# Shaping an antibody interface against a 4Fe-4S dicluster protein

The starting design was an antibody Fv that sat against a 4Fe-4S dicluster domain protein from the Terrabacteria group, mainly through its VH loops. All structures and changes in binding described here were computed from predicted interfaces, and none was measured.

Target: MAKFLVKFNVDKCKGCELCVSVCPKNILAISTTEVNAKGYHPASITDMDSCIGCASCATICPDCVISIYAE

Starting design: VH: EVQLVQSGAEVKKPGDSLKISCKGSGYTSTNVFIGWVRQKPGKGLEWMGIIFVNAGAKRYSPSSLGQVSISVDKSISTAYLQWSSLKASDTAMYYCARLKVSISGYPLSDYYDYWGQGTLVTVSS VL: QSVLTQPPSVSAAPGQKVTISCSGSNSNIGKDYVSWYQQLPETAPKLLIYENNKRPSGIPDRFSGSKSGTSATLGITGLQTGDEADYYCGTFDKSSAEYVFGTGTKVTVL

Backbone model:
């Protein structure tokens, strides 16, 4: 059973929502409560266990915010 | 079998508009990235950008941003590259290619596994 | 755009070995997998090597790839006239968030 860990470098995120738009599981969202050091609401994952490891979010991110690990 | 079939060669003048196409077949998912690659006469390959076919999310190289538009029609699995006003320096072969991404460990693996045949765009005064 | 540097050309007789270097940086080859593309005369590029050293189905084992530090190398053994082509390395560059190709190497079979 493959498990994936998605990590965000939140201080690089500008909240552009591109990663949200490409997730086939619809498990990414912009945080409504967290504000990073630059004043943006960063991307977050709402259901880690549903990630299928497609890496579309990491692929589209213009700020290289997202890292994905298998296991 | 996966294929990317591009629209035919174009001969244009500076100032003309143009939209070229890249139709994918041999796969059914719209969760696919298509990249555009330019090759000017006698020169190497230059990455222009990518688009996610399902949602139209896109990203451009710095040299392409503001110079060209990438778009999709997911209902027919077709990506487009479009100019509002061609320049002579836009003369090139334009390829589309399917991006393959895999998590075979850290780091991610990005590569272009299938390529279209190319569309030659000639812009002459 | 970031640049991966390759020699402009290499040549050898049929049956010989050539190697093609691809020099990058810590933001690209140093962090990400390298692929190689073959472009035969007047044709589209074709994937030759992916994930540094893997061959897609149909690519003979006389094509090999390796990576060390911020550089990658393509090897071609048993050189044939049909190998006369331009060869490009490619990888993702994390500093600019773009995919980058090498400058290209023309292989000439003598």
């Amino acid at each position: 059973m493959a498990k994936f860990l998605v990590k965000f470098n939140v201080d690089k995120c500008k909240g552009c929502e591109l990663c949200v738009s490409v997730c086939p599981k619809n498990i990414l969202a912009i945080s409504t409560t967290e504000v990073n050091a630059k004043g943006y609401h960063p991307a977050s994952i709402t259901d880690m266990d549903s990630c299928i490891g497609c890496a579309s979010c990491a692929t589209i991110c213009p700020d290289c915010v997202i890292s994905i690990y298998a296991e | 079998e996966v294929q990317l079939v591009q629209s035919g060669a174009e001969v244009k003048k500076p100032g003309d508009s143009l939209k070229i196409s890249c139709k994918g077949s041999g796969y059914t998912s719209t969760n696919v990235f298509i990249g555009w690659v330019r090759q000017k006469p006698g020169k190497g390959l230059e990455w222009m950008g990518i688009i996610f076919v399902n949602a139209g999310a896109k990203r451009y190289s710095p040299s392409s941003l503001g110079q060209v538009s990438i778009s999709v029609d997911k209902s027919i699995s077709t990506a487009y590259l479009q100019w509002s006003s061609l320049k002579a320096s836009d003369t090139a072969m334009y390829y589309c290619a399917r991006l393959k991404v895999s998590i075979s460990g850290y780091p991610l693996s990005d590569y272009y596994d299938y390529w279209g045949q190319g569309t030659l765009v000639t812009v002459s005064s | 755009q970031s640049v991966l540097t390759q020699p402009p050309s290499v040549s050898a007789a049929p049956g010989q070995k050539v190697t093609i270097s691809c020099s990058g940086s810590n933001s690209n080859i140093g962090k990400d997998y390298v692929s190689w593309y073959q472009q035969l005369p007047e044709t589209a590029p074709k994937l030759l090597i992916y994930e540094n050293n893997k061959r897609p189905s149909g690519i003979p084992d006389r094509f090999s790839g390796s990576k060390s530090g911020t550089s990658a190398t393509l090897g071609i053994t048993g050189l044939q006239t049909g190998d006369e082509a331009d060869y490009y390395c490619g990888t993702f560059d994390k500093s600019s968030a773009e995919y980058v190709f090498g400058t290209g190497t023309k292989v000439t079979v003598l």

Numbering runs sequentially along each chain and follows no antibody scheme. Binder residues are marked VH or VL.

VH Phe33, in CDR-H1, lay against Ser56, Thr59 and Ile60 on one target helix. In CDR-H2, VH Ala57 also met target Ile60, while VH Phe52 touched Val22 on another target helix. VH Arg59 hydrogen-bonded to the target backbone at Thr59 and Ile60.

From CDR-H3, VH Val101 and VH Leu108 touched target Ala55, VH Ile103 rested on target Phe4, Gly53 and Ile68, and VH Tyr106 met target Tyr69. In CDR-L3, VL Phe92 and VL Ala97 reached target Cys64 and Pro62, respectively.

## The VH loops and CDR-L3

Step 1 made the replacements VH A57G + VH V101Y, and the binder was predicted to be far looser than the starting design, the first incumbent. No reliable pose emerged. Glycine removed the methyl group that had touched target Ile60, and tyrosine may have been too large for valine's place against target Ala55, but either could have caused the loss.

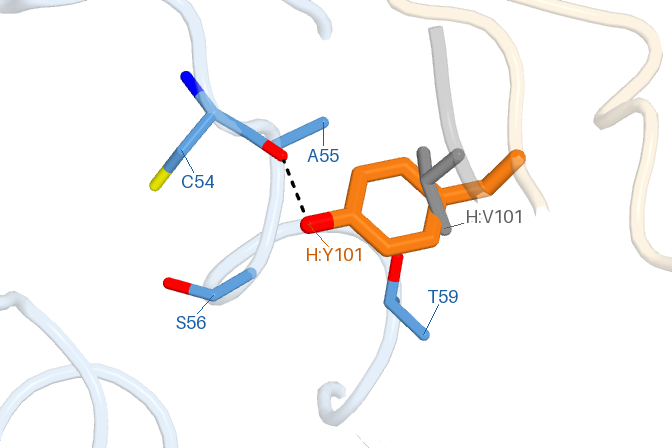
VH V101Y is shown with the old side chain in gray, the new one in orange, and target Cys54, Ala55, Ser56 and Thr59 in blue. Each close-up shows one of several predicted models, with close polar atoms joined by dashes; the description keeps to bonds found in a majority of the models.

In step 2, the VH F33W + VH F52K variant lost much of its predicted affinity. It too could not be placed with confidence. One ring had grown against target Ser56, Thr59 and Ile60, while the other, beside nonpolar target Val22, had become a charged chain. Crowding and the cost of burying a charge were both plausible causes.

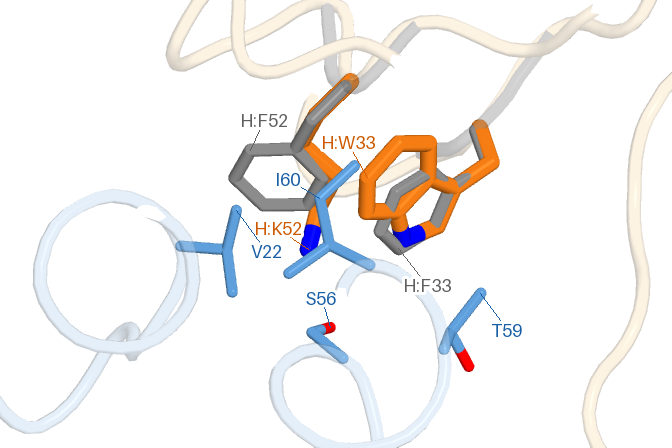
VH F33W + VH F52K is laid onto the earlier design's pose beside target Val22, Ser56, Thr59 and Ile60.

In step 3, the modelled affinity conferred by VH Y106G + VL Y99W exceeded that of the incumbent, and both replacements were carried forward. VH Gly106 gave up the contact with target Tyr69, and neither aromatic residue at VL position 99 touched the target consistently. The contacts did not explain the gain.

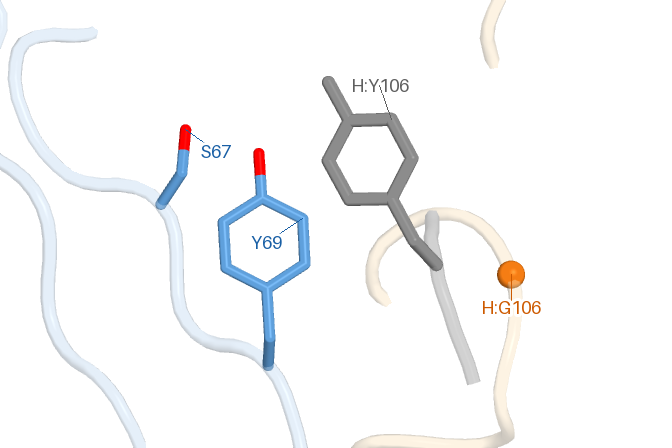
VH Y106G is shown with target Ser67 and Tyr69.

## CDR-H2 beside the target helices

When step 4 introduced VH A57P + VH L99M into the incumbent, predicted binding declined sharply. VH Pro57 kept target Ile60 and added target Val22, while methionine, like leucine, only grazed target Thr59. VH Leu108 gained target Ala58, but VH Ala55 lost the contact it made with target Ser21 in the incumbent. Proline restricts the backbone and may have distorted CDR-H2.

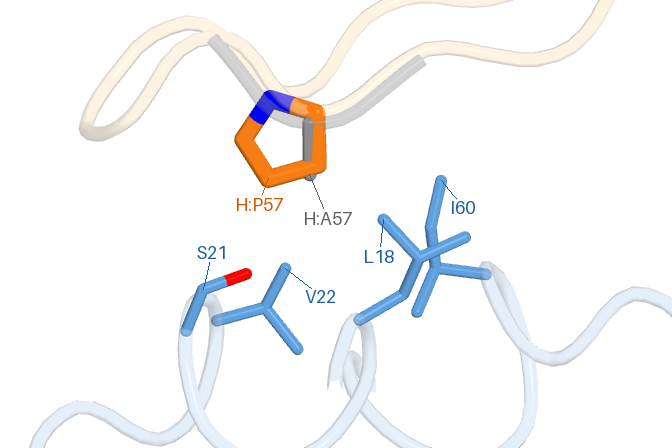
VH A57P is shown among target Leu18, Ser21, Val22 and Ile60.

Step 5, VH A55P + VH A57M, gave a binder expected to be much looser than the incumbent. The two alanines had touched target Ser21 and Ile60, respectively, and the variant had no dependable pose. This part of the loop appeared to tolerate added rigidity or bulk poorly.

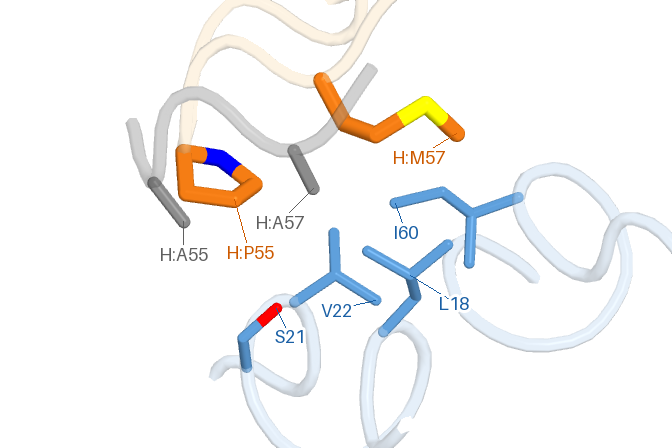
VH A55P + VH A57M is shown with target Leu18, Ser21, Val22 and Ile60.

## CDR-H3 and CDR-L1 at the periphery

In step 6, the VH G105P variant roughly kept its predicted affinity and was not adopted. Neither glycine nor proline made lasting contact with the target, and the loop seemed to accept a stiffer residue here without benefiting from it.

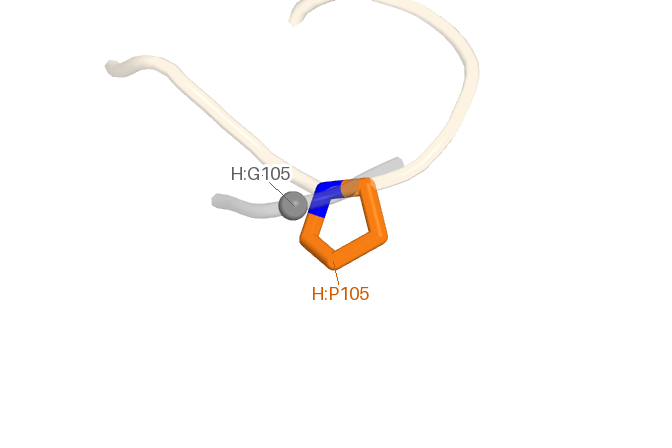
VH G105P is shown with no target residue near enough to draw.

In step 7, the computed affinity conferred by VL D32R surpassed that of the incumbent, and this variant took its place. Neither side chain held a steady target contact, although VH Ile103 took over from VH Leu108 in touching target Ala55. As the only replacement, VL D32R earned the credit. Exchanging a negative charge for a positive one may have acted through longer-range electrostatics or a shift in CDR-H3.

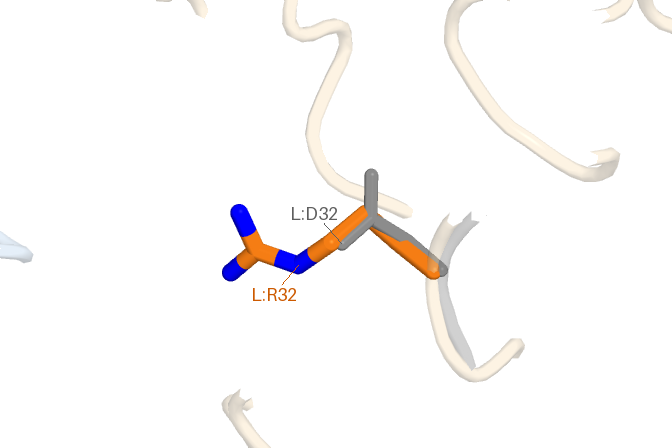
VL D32R is shown with no target residue within drawing range.

## Around target Val22, Thr59 and Ile60

When VH F33M + VH F52I entered the incumbent in step 8, modelled binding declined. VH Met33 retained target Ser56 and Thr59 but lost Ile60. VH Ile52 picked up target Ile60 while keeping Val22 and Ser56, and VH Ala55 moved from target Ser21 to Val22. Much the same surface remained covered, suggesting that flat rings fitted it better than aliphatic chains.

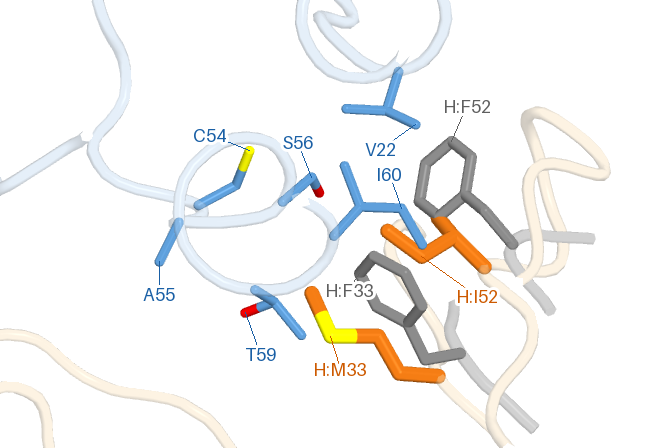
VH F33M + VH F52I is shown with target Val22, Cys54, Ala55, Ser56, Thr59 and Ile60.

Step 9, VH K58L + VH L99F, was predicted to be on par with the incumbent, which stayed. VH Leu58 only brushed target Leu18 and Ile60, as lysine had. VH Phe99 turned a marginal touch on target Thr59 into packing, but VH Ile103 lost target Ala55. The two effects may have offset each other.

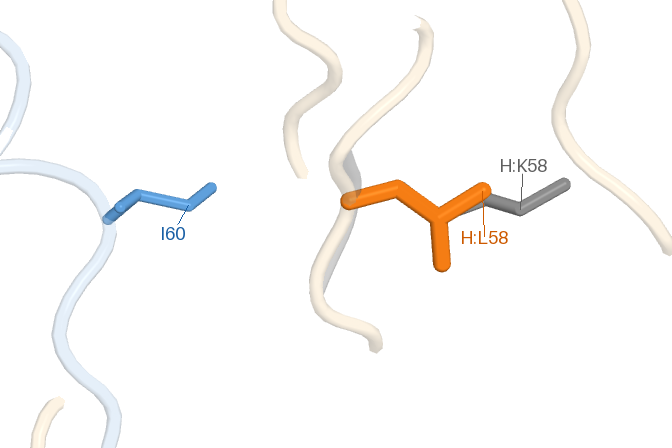
VH K58L is shown beside target Ile60.

In step 10, the VH N31D + VH A57M variant suffered a large loss of predicted affinity. VH Asp31, like asparagine, scarcely reached target Pro24. VH Met57 extended beyond target Ile60 to Leu18, Ser21 and Val22, while VH Ala55 lost target Ser21 and VH Ile103 lost target Ala55. The longer side chain probably won its contacts by displacing its neighbours, although the new charge could also have contributed.

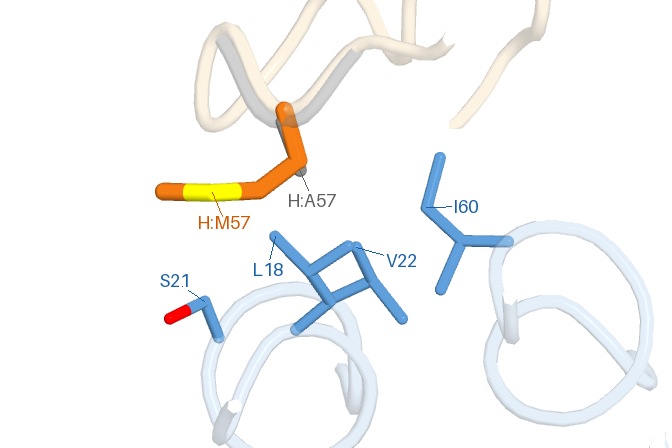
VH A57M is shown among target Leu18, Ser21, Val22 and Ile60.

In step 11, the expected affinity conferred by VH F52Y + VL A97F trailed far behind that of the incumbent. VH Tyr52 kept target Val22 and hydrogen-bonded to its backbone, but left target Ser56. VL Phe97 spread from target Pro62 onto Asp63 and Cys64. Meanwhile, VH Arg59 lost its hydrogen bond to target Ile60, so the added bulk may have disturbed interactions worth more than those it created.

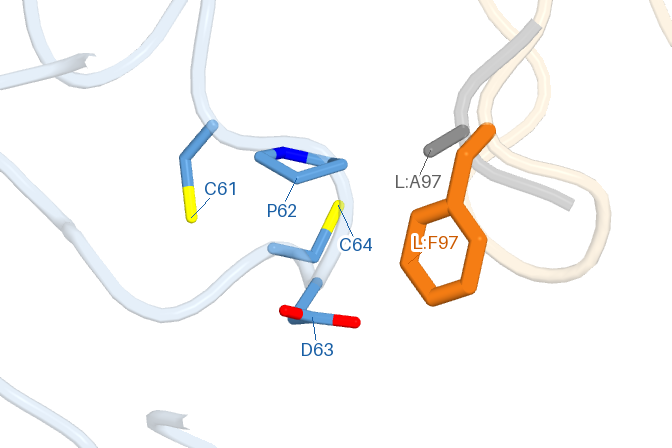
VL A97F is shown with target Cys61, Pro62, Asp63 and Cys64.

## CDR-H3 and the helix-facing loops

When step 12 introduced VH G106Y + VH Y112F, predicted binding improved, and the variant became the incumbent. The restored VH Tyr106 again met Tyr69 on a target strand, while VH position 112 made no steady target contact before or after. Elsewhere, VH Ile50 gained target Ile60, VH Arg59 gained target Cys61, and VL Trp99 gained target Thr59. Aromatic packing and a closer overall fit were plausible explanations, but the two replacements could not be credited separately.

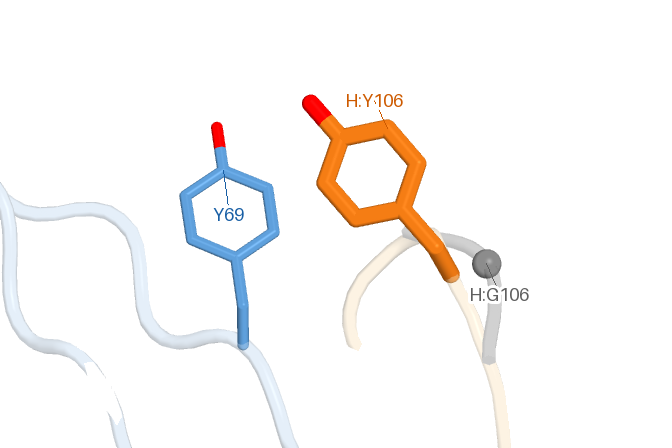
VH G106Y is shown beside target Tyr69.

Step 13, VH F52L + VH Y106H, produced a binder modelled as looser than the incumbent. VH Leu52 held target Val22 but lost Ser56, and VH Ala55 lost target Ser21. VH His106 still touched target Tyr69. Both new side chains were smaller, and either may have packed less fully.

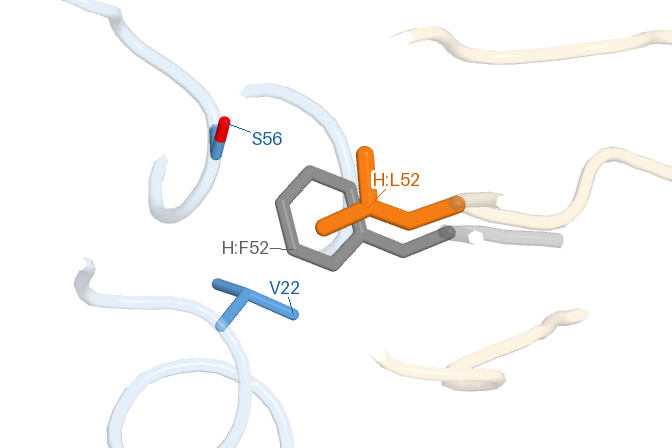
VH F52L is shown with target Val22 and Ser56.

In step 14, the VH F33L + VH F52Y variant lost a great deal of computed affinity. VH Leu33 kept only target Thr59, and VH Tyr52 only target Val22. VH Ala55 and VH Ala57 also parted from target Ser21 and Ile60. The original phenylalanines therefore seemed to help seat the neighbouring residues as well as making their own contacts.

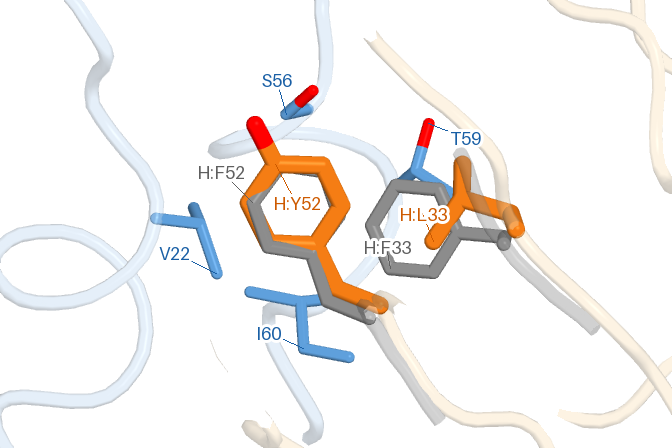
VH F33L + VH F52Y is shown with target Val22, Ser56, Thr59 and Ile60.

In step 15, the predicted affinity conferred by VH A55N + VH A57L fell far short of the incumbent's. VH Asn55 exchanged packing against target Ser21 for a hydrogen bond to its backbone, and VH Leu57 left target Ile60 for Leu18 and Ser21. VH Ile50, VH Phe52 and VH Arg59 lost target Ile60, Ser56 and Cys61, respectively. The larger residues apparently pushed CDR-H2 out of position.

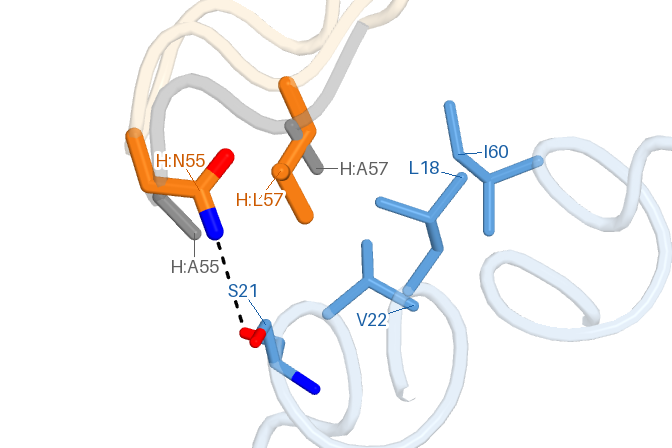
VH A55N + VH A57L is shown among target Leu18, Ser21, Val22 and Ile60.

## The whole interface

The best design was the incumbent from step 12, which had a confidently modelled interface and was predicted to bind far better than the start. With VH Tyr106 restored, its net replacements were VH Y112F + VL D32R + VL Y99W.

Final design: VH: EVQLVQSGAEVKKPGDSLKISCKGSGYTSTNVFIGWVRQKPGKGLEWMGIIFVNAGAKRYSPSSLGQVSISVDKSISTAYLQWSSLKASDTAMYYCARLKVSISGYPLSDYFDYWGQGTLVTVSS VL: QSVLTQPPSVSAAPGQKVTISCSGSNSNIGKRYVSWYQQLPETAPKLLIYENNKRPSGIPDRFSGSKSGTSATLGITGLQTGDEADYYCGTFDKSSAEWVFGTGTKVTVL

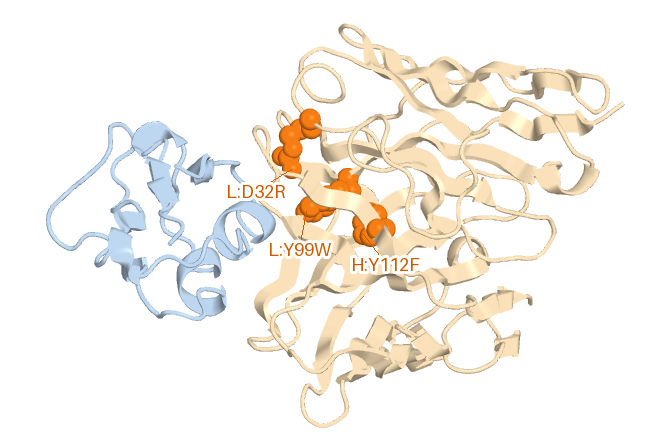
The final complex is shown with the target in pale blue, the binder in pale orange, and side chains that differ from the start as orange spheres.

The predictions favored a largely nonpolar surface against the target helices, with phenylalanine at VH 33 and VH 52 covering target Val22, Ser56, Thr59 and Ile60, and small alanines at VH 55 and VH 57 beside target Ser21 and Ile60. VH Arg59 supplied hydrogen bonds to the target backbone, while VH Ile50, VH Val101 and VL Trp99 added packing around target Thr59 and Ile60. Hydrophobic VH Ile103 and aromatic VH Tyr106 covered the target strands, and VL Phe92 and VL Ala97 met the loop bearing target Pro62 and Cys64. Outside the direct contacts, arginine was favored over aspartate at VL 32.

The predictions disfavored every variant that replaced VH Phe33, VH Phe52, VH Ala55 or VH Ala57, although those replacements always came in pairs. They argued against adding bulk or proline at the two alanines, and against gaining new contacts at the expense of the existing fit of CDR-H2.